The target is the ribosome assembly RNA-binding protein YhbY from Gammaproteobacteria.

Target sequence: MSLQARERRNLRRVGHHLDPVVTIGDGGVSDGVIAETNRALKDHELIKVRLPAVEREDRRALADALCAACRAELVQSIGRIVLIYRAAAEPDPNKSNVLRHQLAR

Starting nanobody, numbered sequentially along the chain: EVQLVESGGGVVQPGGSLRLSCVASRIISSISVYAWYRQTPGNQRDWLATIYSGGSTSYADSVKGRFTVSRDNAKNTVYLQMNSLRPEDTALYYCRDVVRLYWGQGTLVTVSS

Structure prediction before any mutation:
């Protein structure tokens, strides 16, 4: 299923109150950051990542690099925070931010 | 150890051209993104251009049309072709590994009036 405008709006809504669970430090998009991000995406599907304090042009490129490395979609970028999404093949209803939001409704 | 080595700087007359090179000691594992910056004394580094692993590029307005960034992945090298140089282009030019957040040592470009 492609990530259409309606789906992006819903993911932004779901992600609005999430806290970042991954932080990219002075080493950039390291193998460790990629592994941590992949683990968080597998568990939660929708996560916030905090980017380092770098120039805006570098911040955009870094976000794009992270998403490419993790095969994730960039849903939203506000300042140093990016909201990224990757559907899990078998999402865990106790961990998925998308499923928990749906079930709580 | 990851290092970036710039070269190609020198003295050139206004209107002239130079090509800067940046050789990376190794390629970052999955994605590589490089940028060029420049710096004059007492100022912050100014972004000039970015090139992505797929070859797409972006440029600062101040250099658009005069500067071209390119890459040769077989040689682990990024280039900055600078045409129509002006005295205000005089600066220390840095290569930046955007993914791993490394800076090169810089290469000096002087455009003499």
């Amino acid at each position: 299923m492609s990530l259409q405008a309606r789906e992006r709006r819903n993911l932004r809504r779901v992600g609005h109150h999430l806290d970042p669970v991954v932080t990219i430090g002075d080493g950039g998009v390291s193998d460790g950051v990629i592994a941590e991000t992949n683990r968080a995406l597998k568990d939660h599907e929708l996560i916030k990542v905090r980017l380092p304090a770098v120039e805006r042009e570098d911040r955009r490129a870094l976000a794009d690099a992270l998403c490419a490395a993790c095969r994730a979609e960039l849903v939203q970028s506000i300042g140093r925070i990016v909201l990224i999404y990757r559907a899990a093949a078998e999402p865990d209803p106790n961990k998925s931010n998308v499923l928990r939001h749906q079930l709580a409704r | 150890e990851v290092q970036l080595v710039e070269s190609g700087g020198g003295v050139v007359q206004p209107g002239g051209s130079l090509r800067l090179s940046c050789v990376a000691s190794r390629i970052i594992s999955s994605i590589s993104v490089y940028a060029w910056y420049r710096q004059t004394p007492g100022n912050q580094r100014d972004w000039l251009a970015t090139i992505y692993s797929g070859g797409s590029t972006s440029y600062a307005d101040s250099v658009k049309g005069r500067f071209t960034v390119s890459r040769d992945n077989a040689k682990n090298t990024v280039y900055l072709q600078m045409n129509s140089l002006r005295p205000e282009d005089t600066a220390l030019y840095y290569c930046r590994d955007v993914v791993r957040l490394y800076w090169g040592q810089g290469t000096l470009v002087t455009v003499s009036s």

All structures and binding outcomes here are computed predictions, and none comes from an assay.

## Mutant 1

Three CDR3 changes, Arg96 to Lys, Val98 to Ala and Val99 to Ile, have a negative predicted effect on binding. Lys96 keeps the salt bridge to target Asp58, while the smaller Ala98 loses its packing against target Asp58 and Ala61. Ile99 retains the backbone hydrogen bond and packing with target Val29 and also reaches Ala61 and Ala65. These contacts do not single out a cause. The starting design remains the parent sequence.

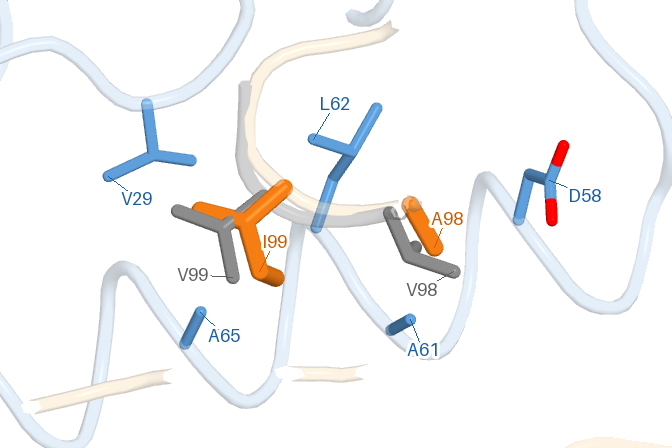
Val99 to Ile and Val98 to Ala (old side chains gray, new orange), with target Val29, Asp58, Ala61 and Ala65 (blue). These views use one predicted model apiece and draw its polar contacts as dashes; a bond that most other predictions lack is treated as absent in the text.

## Mutant 2

With Val98 to Ala and Arg100 to Lys in CDR3, one would expect tighter binding than with the parent sequence. Arg100 only grazes the target loop, whereas Lys100 hydrogen-bonds to the backbone of target Val29. Ala98 again gives up packing, but binder Val33 now meets target Ala61, and binder Tyr52 and Ser53 engage Asp64. These gains may outweigh the loss of binder Tyr37's hydrogen bond to target Asp58. Both changes are carried forward.

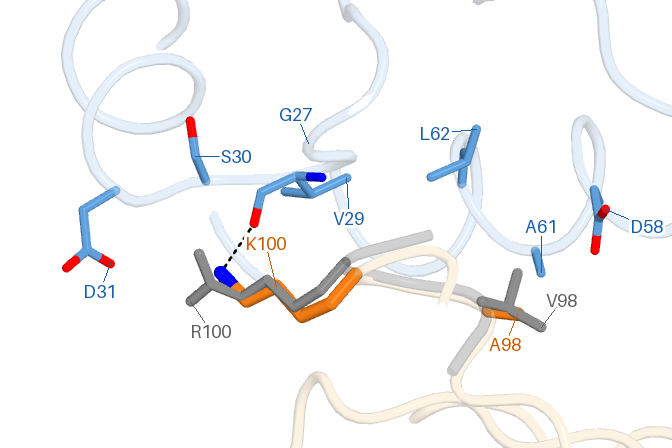
Arg100 to Lys and Val98 to Ala, with target Val29, Asp58 and Ala61.

## Mutant 3

Should Ser53 to Ile and Gly54 to Asp in CDR2 be adopted with Arg96 to Lys, the target is predicted to be held more tightly. Ile53 trades serine's hydrogen bonds to target Asp64 for packing on Asp64 and Ala65, a helix surface that plausibly suits a nonpolar side chain. Asp54 makes no steady contact, and Lys96 preserves the salt bridge. Binder Tyr37 regains its hydrogen bond to target Asp58, on which binder Ala98 now packs. All three changes enter the parent sequence.

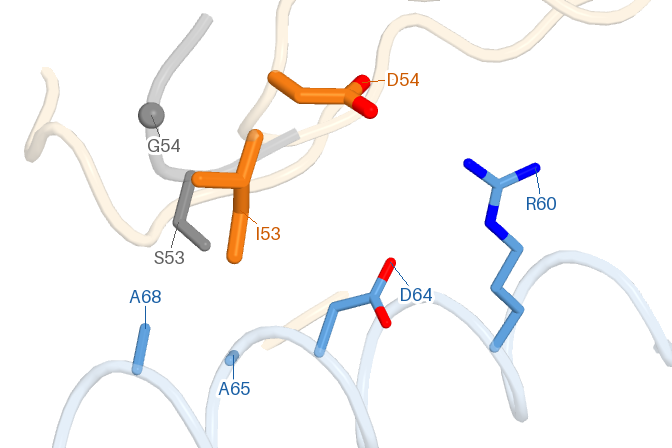
Ser53 to Ile and Gly54 to Asp, with target Arg60, Asp64 and Ala65.

## Mutant 4

Ser30 to Pro and Tyr34 to Trp in CDR1, with Val99 to Ile, give an interface likely far worse than that of the parent sequence. Neither CDR1 position touches the target steadily, before or after. Ile99 keeps valine's contacts and adds target Ala61, but binder Ile53 loses target Asp64 and binder Ala98 loses Asp58. The larger side chain may shift how the binder sits on the helix. None of the changes is kept.

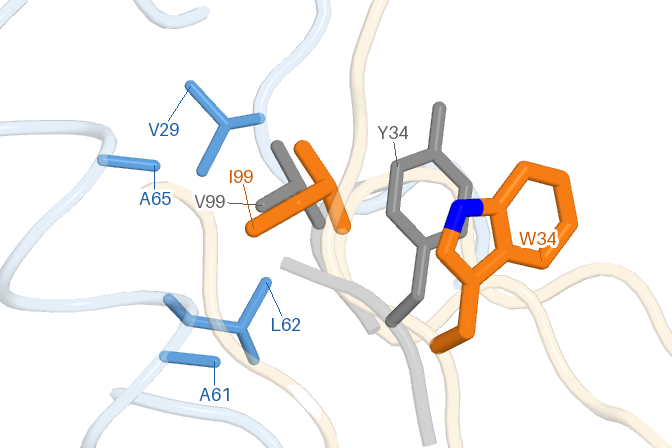
Val99 to Ile and Tyr34 to Trp, with target Val29, Ala61 and Ala65.

## Mutant 5

If the binder takes on Thr50 to Tyr in CDR2, Val99 to Met and Leu101 to Lys, its engagement will likely be greatly impaired. The pose shifts. Tyr50 gains hydrogen bonds to target Glu57 and Asp58, but Met99 loses the backbone bond to Val29 and packs instead on residues including Ile24, Pro52 and Leu62. Lys101 leaves target Asp26 and Gly28 for Ala53, and binder Ile53 comes off the helix. The new contacts apparently cannot replace the old arrangement, and the parent sequence stands.

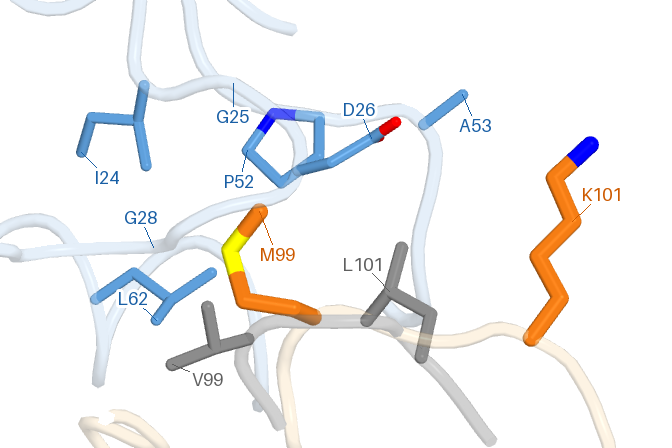
Val99 to Met and Leu101 to Lys, with the old binder laid onto the new pose near target Asp26, Gly28, Pro52 and Ala53.

## Mutant 6

Ile31 to Met and Val33 to Ile in CDR1, with Tyr52 to His in CDR2, probably impair binding severely. Met31 loses isoleucine's light touch on the target helix, while Ile33 still packs on Ala61. His52 gives up tyrosine's packing on target Arg60 and only brushes Asp64, perhaps because its smaller ring covers less surface. Binder Ile53 and Ala98 also lose contacts. The changes are discarded.

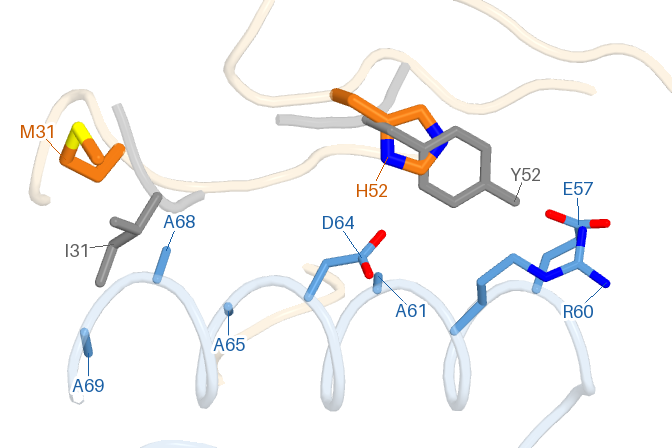
Ile31 to Met and Tyr52 to His, with target Arg60, Asp64, Ala65 and Ala68.

## Mutant 7

The predicted effect of Tyr34 to Trp and Val99 to Ile is strongly negative. Trp34 has no steady target contact, and Ile99 reproduces valine's contacts with target Val29 and Ala65. As in mutant 4, binder Ile53 loses target Asp64 and binder Ala98 loses Asp58, so those losses do not require Pro30. Ile99 is common to three unfavorable mutants, which suggests little room for its extra carbon. The parent sequence is retained.

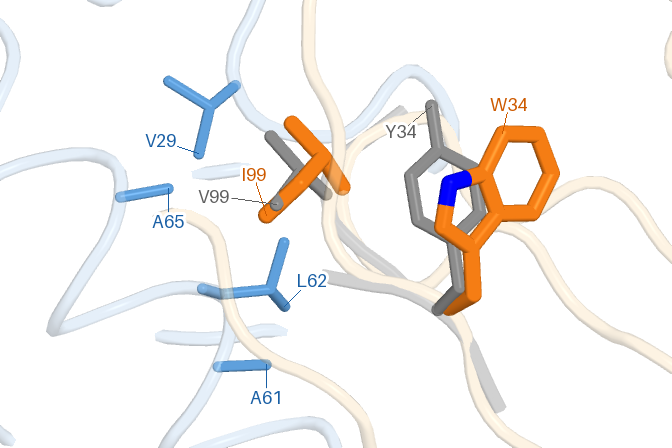
Val99 to Ile and Tyr34 to Trp, with target Val29, Leu62 and Ala65.

## Mutant 8

With Ile53 to Gly, Ser56 to Tyr and Leu101 to Thr, one would expect much weaker binding. No reliable pose emerges, so only the old contacts offer clues. Glycine removes the side chain that packs on target Asp64 and Ala65, and threonine is shorter and more polar than the leucine lying on Asp26 and Gly28. Tyr56 adds bulk to CDR2 where serine grazes target Arg60. Nothing is carried forward.

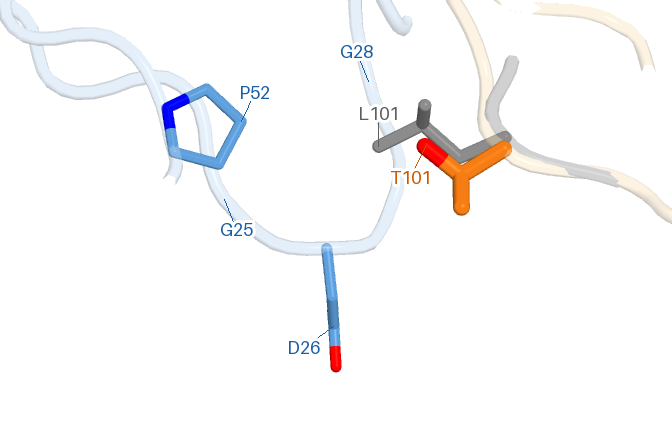
Leu101 to Thr, with the mutant laid onto the parent pose beside target Asp26 and Gly28.

## Mutant 9

Should Tyr52 to Phe, Ala98 to Glu and Leu101 to Pro be adopted, the target is expected to be held far more weakly. The binder cannot be placed with confidence. Glu98 puts a negative charge where alanine packs on target Asp58, which may cause repulsion. Pro101 constrains the CDR3 backbone, and Phe52 removes the hydroxyl from the ring that lies on target Arg60. The parent sequence is unchanged.

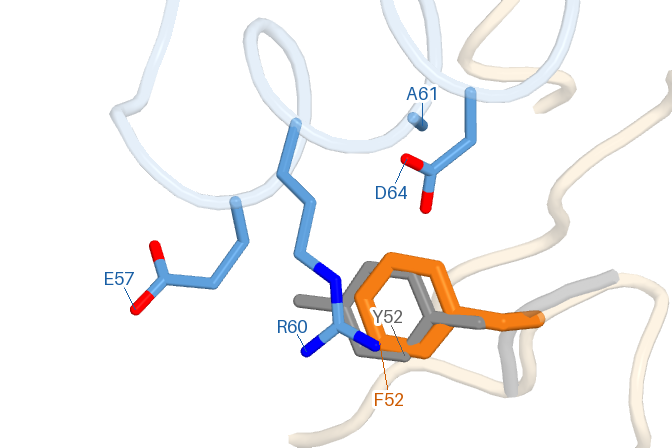
Tyr52 to Phe, with the mutant laid onto the parent pose beside target Glu57, Arg60 and Ala61.

## Mutant 10

Ile53 to His, Ser56 to Trp and Val99 to Tyr yield an interface likely much poorer than the parent's. The modelled pose is uncertain. All three changes introduce rings, and tyrosine may not fit where valine sits against target Val29 and Ala65. His53 also makes the contact with target Asp64 and Ala65 more polar, while Trp56 could crowd Arg60. The mutant is set aside.

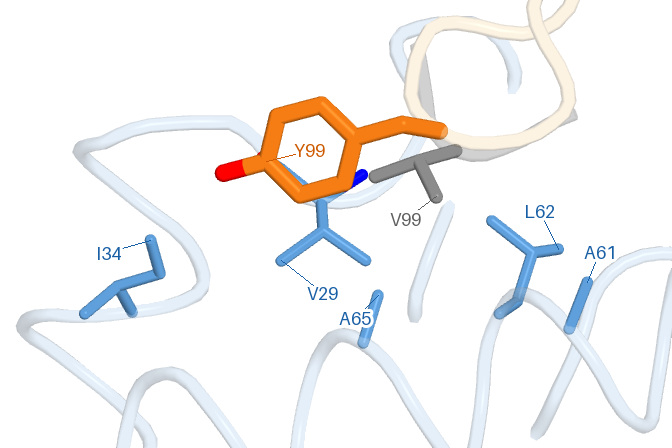
Val99 to Tyr, with target Val29, Ala61, Leu62 and Ala65.

## Mutant 11

If the binder takes on Val33 to Ile, Ala98 to Glu and Val99 to Trp, engagement will likely be sharply reduced. No dependable complex is predicted. Ile33 and Trp99 enlarge side chains that already rest on target Ala61 and Ala65, respectively, and Glu98 again brings an acid toward Asp58. Crowding and repulsion are both plausible but cannot be separated. The parent sequence stays.

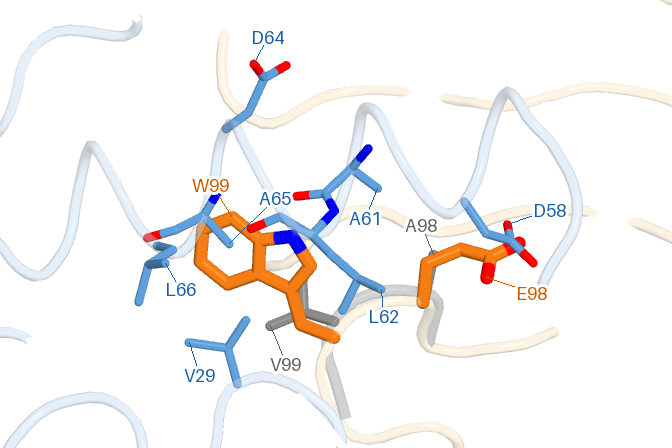
Val99 to Trp and Ala98 to Glu, with the mutant laid onto the parent pose near target Val29, Asp58 and Ala65.

## Mutant 12

Val99 to Pro and Leu101 to Arg probably weaken binding greatly. The binder has no well-defined placement. Proline lacks an amide hydrogen and restricts the chain, so it could disrupt the backbone pairing with target Val29. Arginine might seem a partner for target Asp26, but it replaces leucine's nonpolar packing with a long, charged side chain. Neither change is kept.

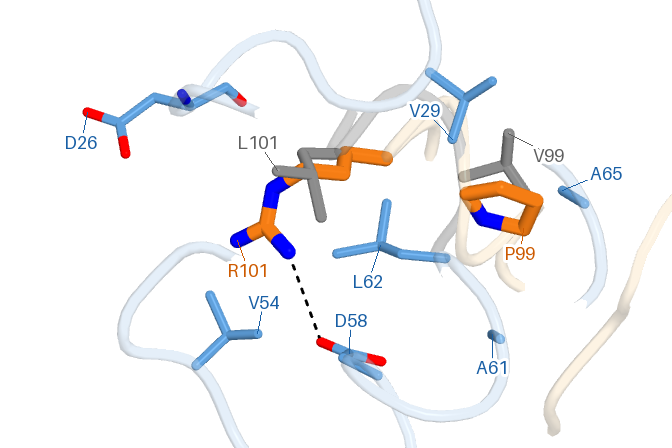
Val99 to Pro and Leu101 to Arg, with target Asp26, Val29 and Ala65.

## Mutant 13

Ile31 to Leu, Ser56 to Tyr and Leu101 to Phe have a strongly negative predicted effect. Leu31 now packs on target Ala68 and Ala69, Tyr56 packs on Arg60, and Phe101 adds Leu62 to leucine's contacts. However, binder Tyr37 loses target Glu55 and binder Ala98 loses Asp58. The local gains do not explain the result, though the added bulk may disturb the fit elsewhere. The parent sequence is retained.

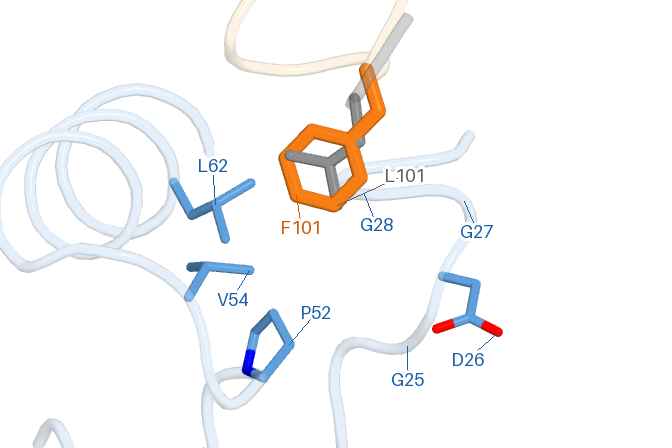
Leu101 to Phe, with target Asp26, Gly28 and Leu62.

## Mutant 14

With Ile53 to Leu and Ser56 to Tyr, one would expect far weaker binding than with the parent sequence. Leu53 keeps target Ala65 but loses Asp64, suggesting that side-chain shape matters here as well as nonpolar character. Tyr56 only skims target Arg60, as serine does, and binder Ala98 loses Asp58. Both changes are dropped.

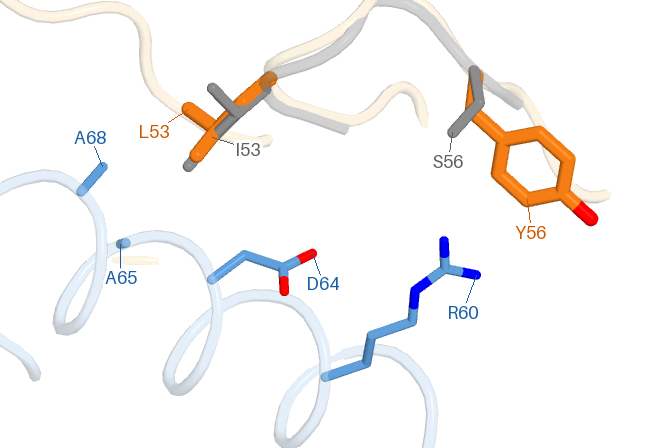
Ile53 to Leu and Ser56 to Tyr, with target Arg60, Asp64 and Ala65.

## Mutant 15

Should Ser58 to Lys in CDR2 and Leu101 to Asp be adopted, the predicted hold on the target is much looser. No trustworthy pose results. Lys58 could in principle pair with target Glu57, which serine lightly touches. Asp101, however, removes leucine's packing and may repel target Asp26. The parent sequence stands.

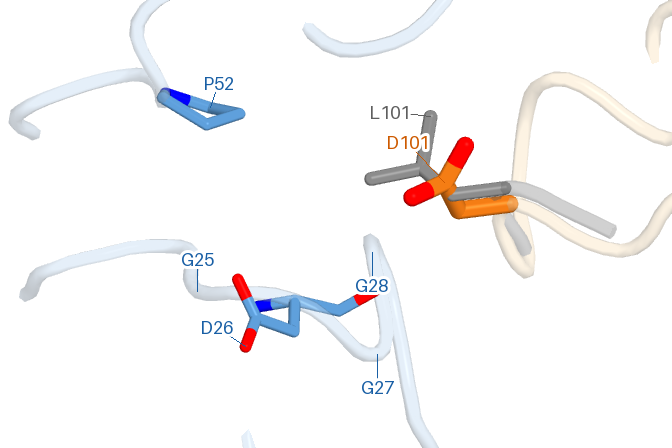
Leu101 to Asp, with target Asp26, Gly27 and Gly28.

## Mutant 16

Ser30 to Pro, Val33 to Ala and Tyr34 to Trp, all in CDR1, give an interface likely better than the parent's. Pro30 and Trp34 make no steady contact, and Ala33 still packs on target Ala61. Binder Tyr52 gains packing on target Glu57 and Ala61, and binder Asp54 forms a salt bridge with Arg60, although binder Ala98 loses Asp58. The smaller Ala33 may let CDR2 settle against the helix. Pro30 and Trp34 also occur in mutant 4, so the opposite outcomes point to Ala33, Val99 or both. All three changes are carried forward.

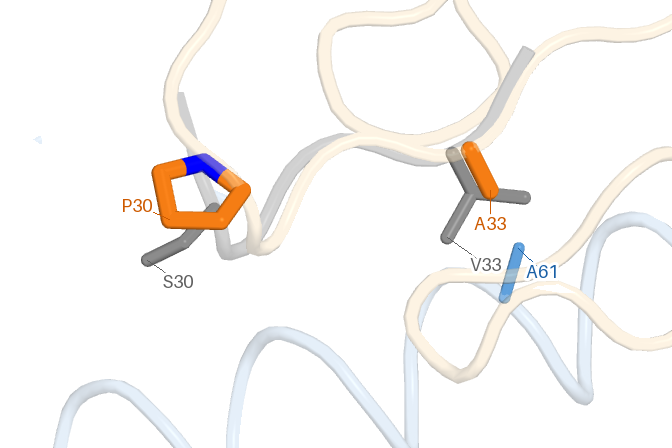
Val33 to Ala and Ser30 to Pro, with target Ala61.

## Mutant 17

If the binder takes on Ile31 to Val and Tyr52 to Leu, engagement will likely be heavily impaired. The shorter Val31 no longer reaches target Ala68. Leu52 keeps Ala61 but loses Glu57 and Arg60. Binder Asp54 and Ser56 lose their polar bonds to target Arg60, and binder Ile53 loses Asp64, suggesting that tyrosine helps position the whole of CDR2. Neither change is kept.

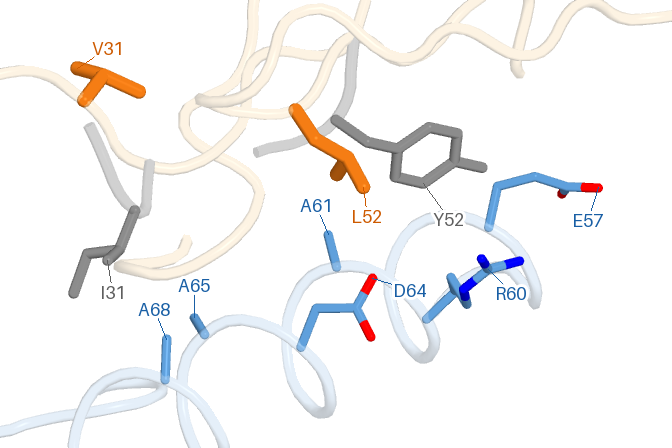
Tyr52 to Leu and Ile31 to Val, with target Glu57, Arg60, Ala61 and Ala68.

## What the predictions favor

The best design is mutant 16, which has a confidently modelled interface and is predicted to bind far better than the starting nanobody. It carries Pro30, Ala33, Trp34, Ile53, Asp54, Lys96, Ala98 and Lys100.

Final sequence: EVQLVESGGGVVQPGGSLRLSCVASRIISPISAWAWYRQTPGNQRDWLATIYIDGSTSYADSVKGRFTVSRDNAKNTVYLQMNSLRPEDTALYYCKDAVKLYWGQGTLVTVSS

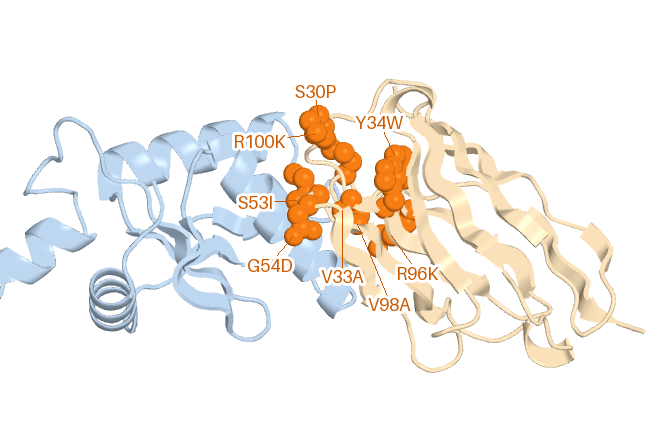
The final complex, with the target pale blue, the binder pale orange and side chains that differ from the start as orange spheres.

The predictions favor a binder that grips both the target loop around Val29 and the helix from Glu57 to Ala68. On the loop, binder Val99 and Lys100 hydrogen-bond to the backbone of target Val29, while nonpolar Leu101 covers target Asp26 and Gly28 and reaches Leu62. Every mutant replacing Val99 or Leu101 is predicted to bind more weakly.

On the helix, the favored design meets charges with polar partners: binder Lys96 and framework Tyr37 for target Asp58, and binder Asp54 and Ser56 for target Arg60. Binder Tyr52 spreads its ring over target Glu57, Arg60 and Ala61, and framework Trp47 packs on Glu55 and Glu57. Binder Ile31 and Ile53 supply branched, nonpolar contacts with target Ala68 and Asp64, respectively, while small alanines suit binder positions 33 and 98.

The predictions disfavor acids at binder positions 98 and 101, larger side chains or proline at 99, aromatic bulk at 56, and replacement of Tyr52. Because every mutant combines changes, these preferences are inferences, and added contacts alone do not imply tighter predicted binding.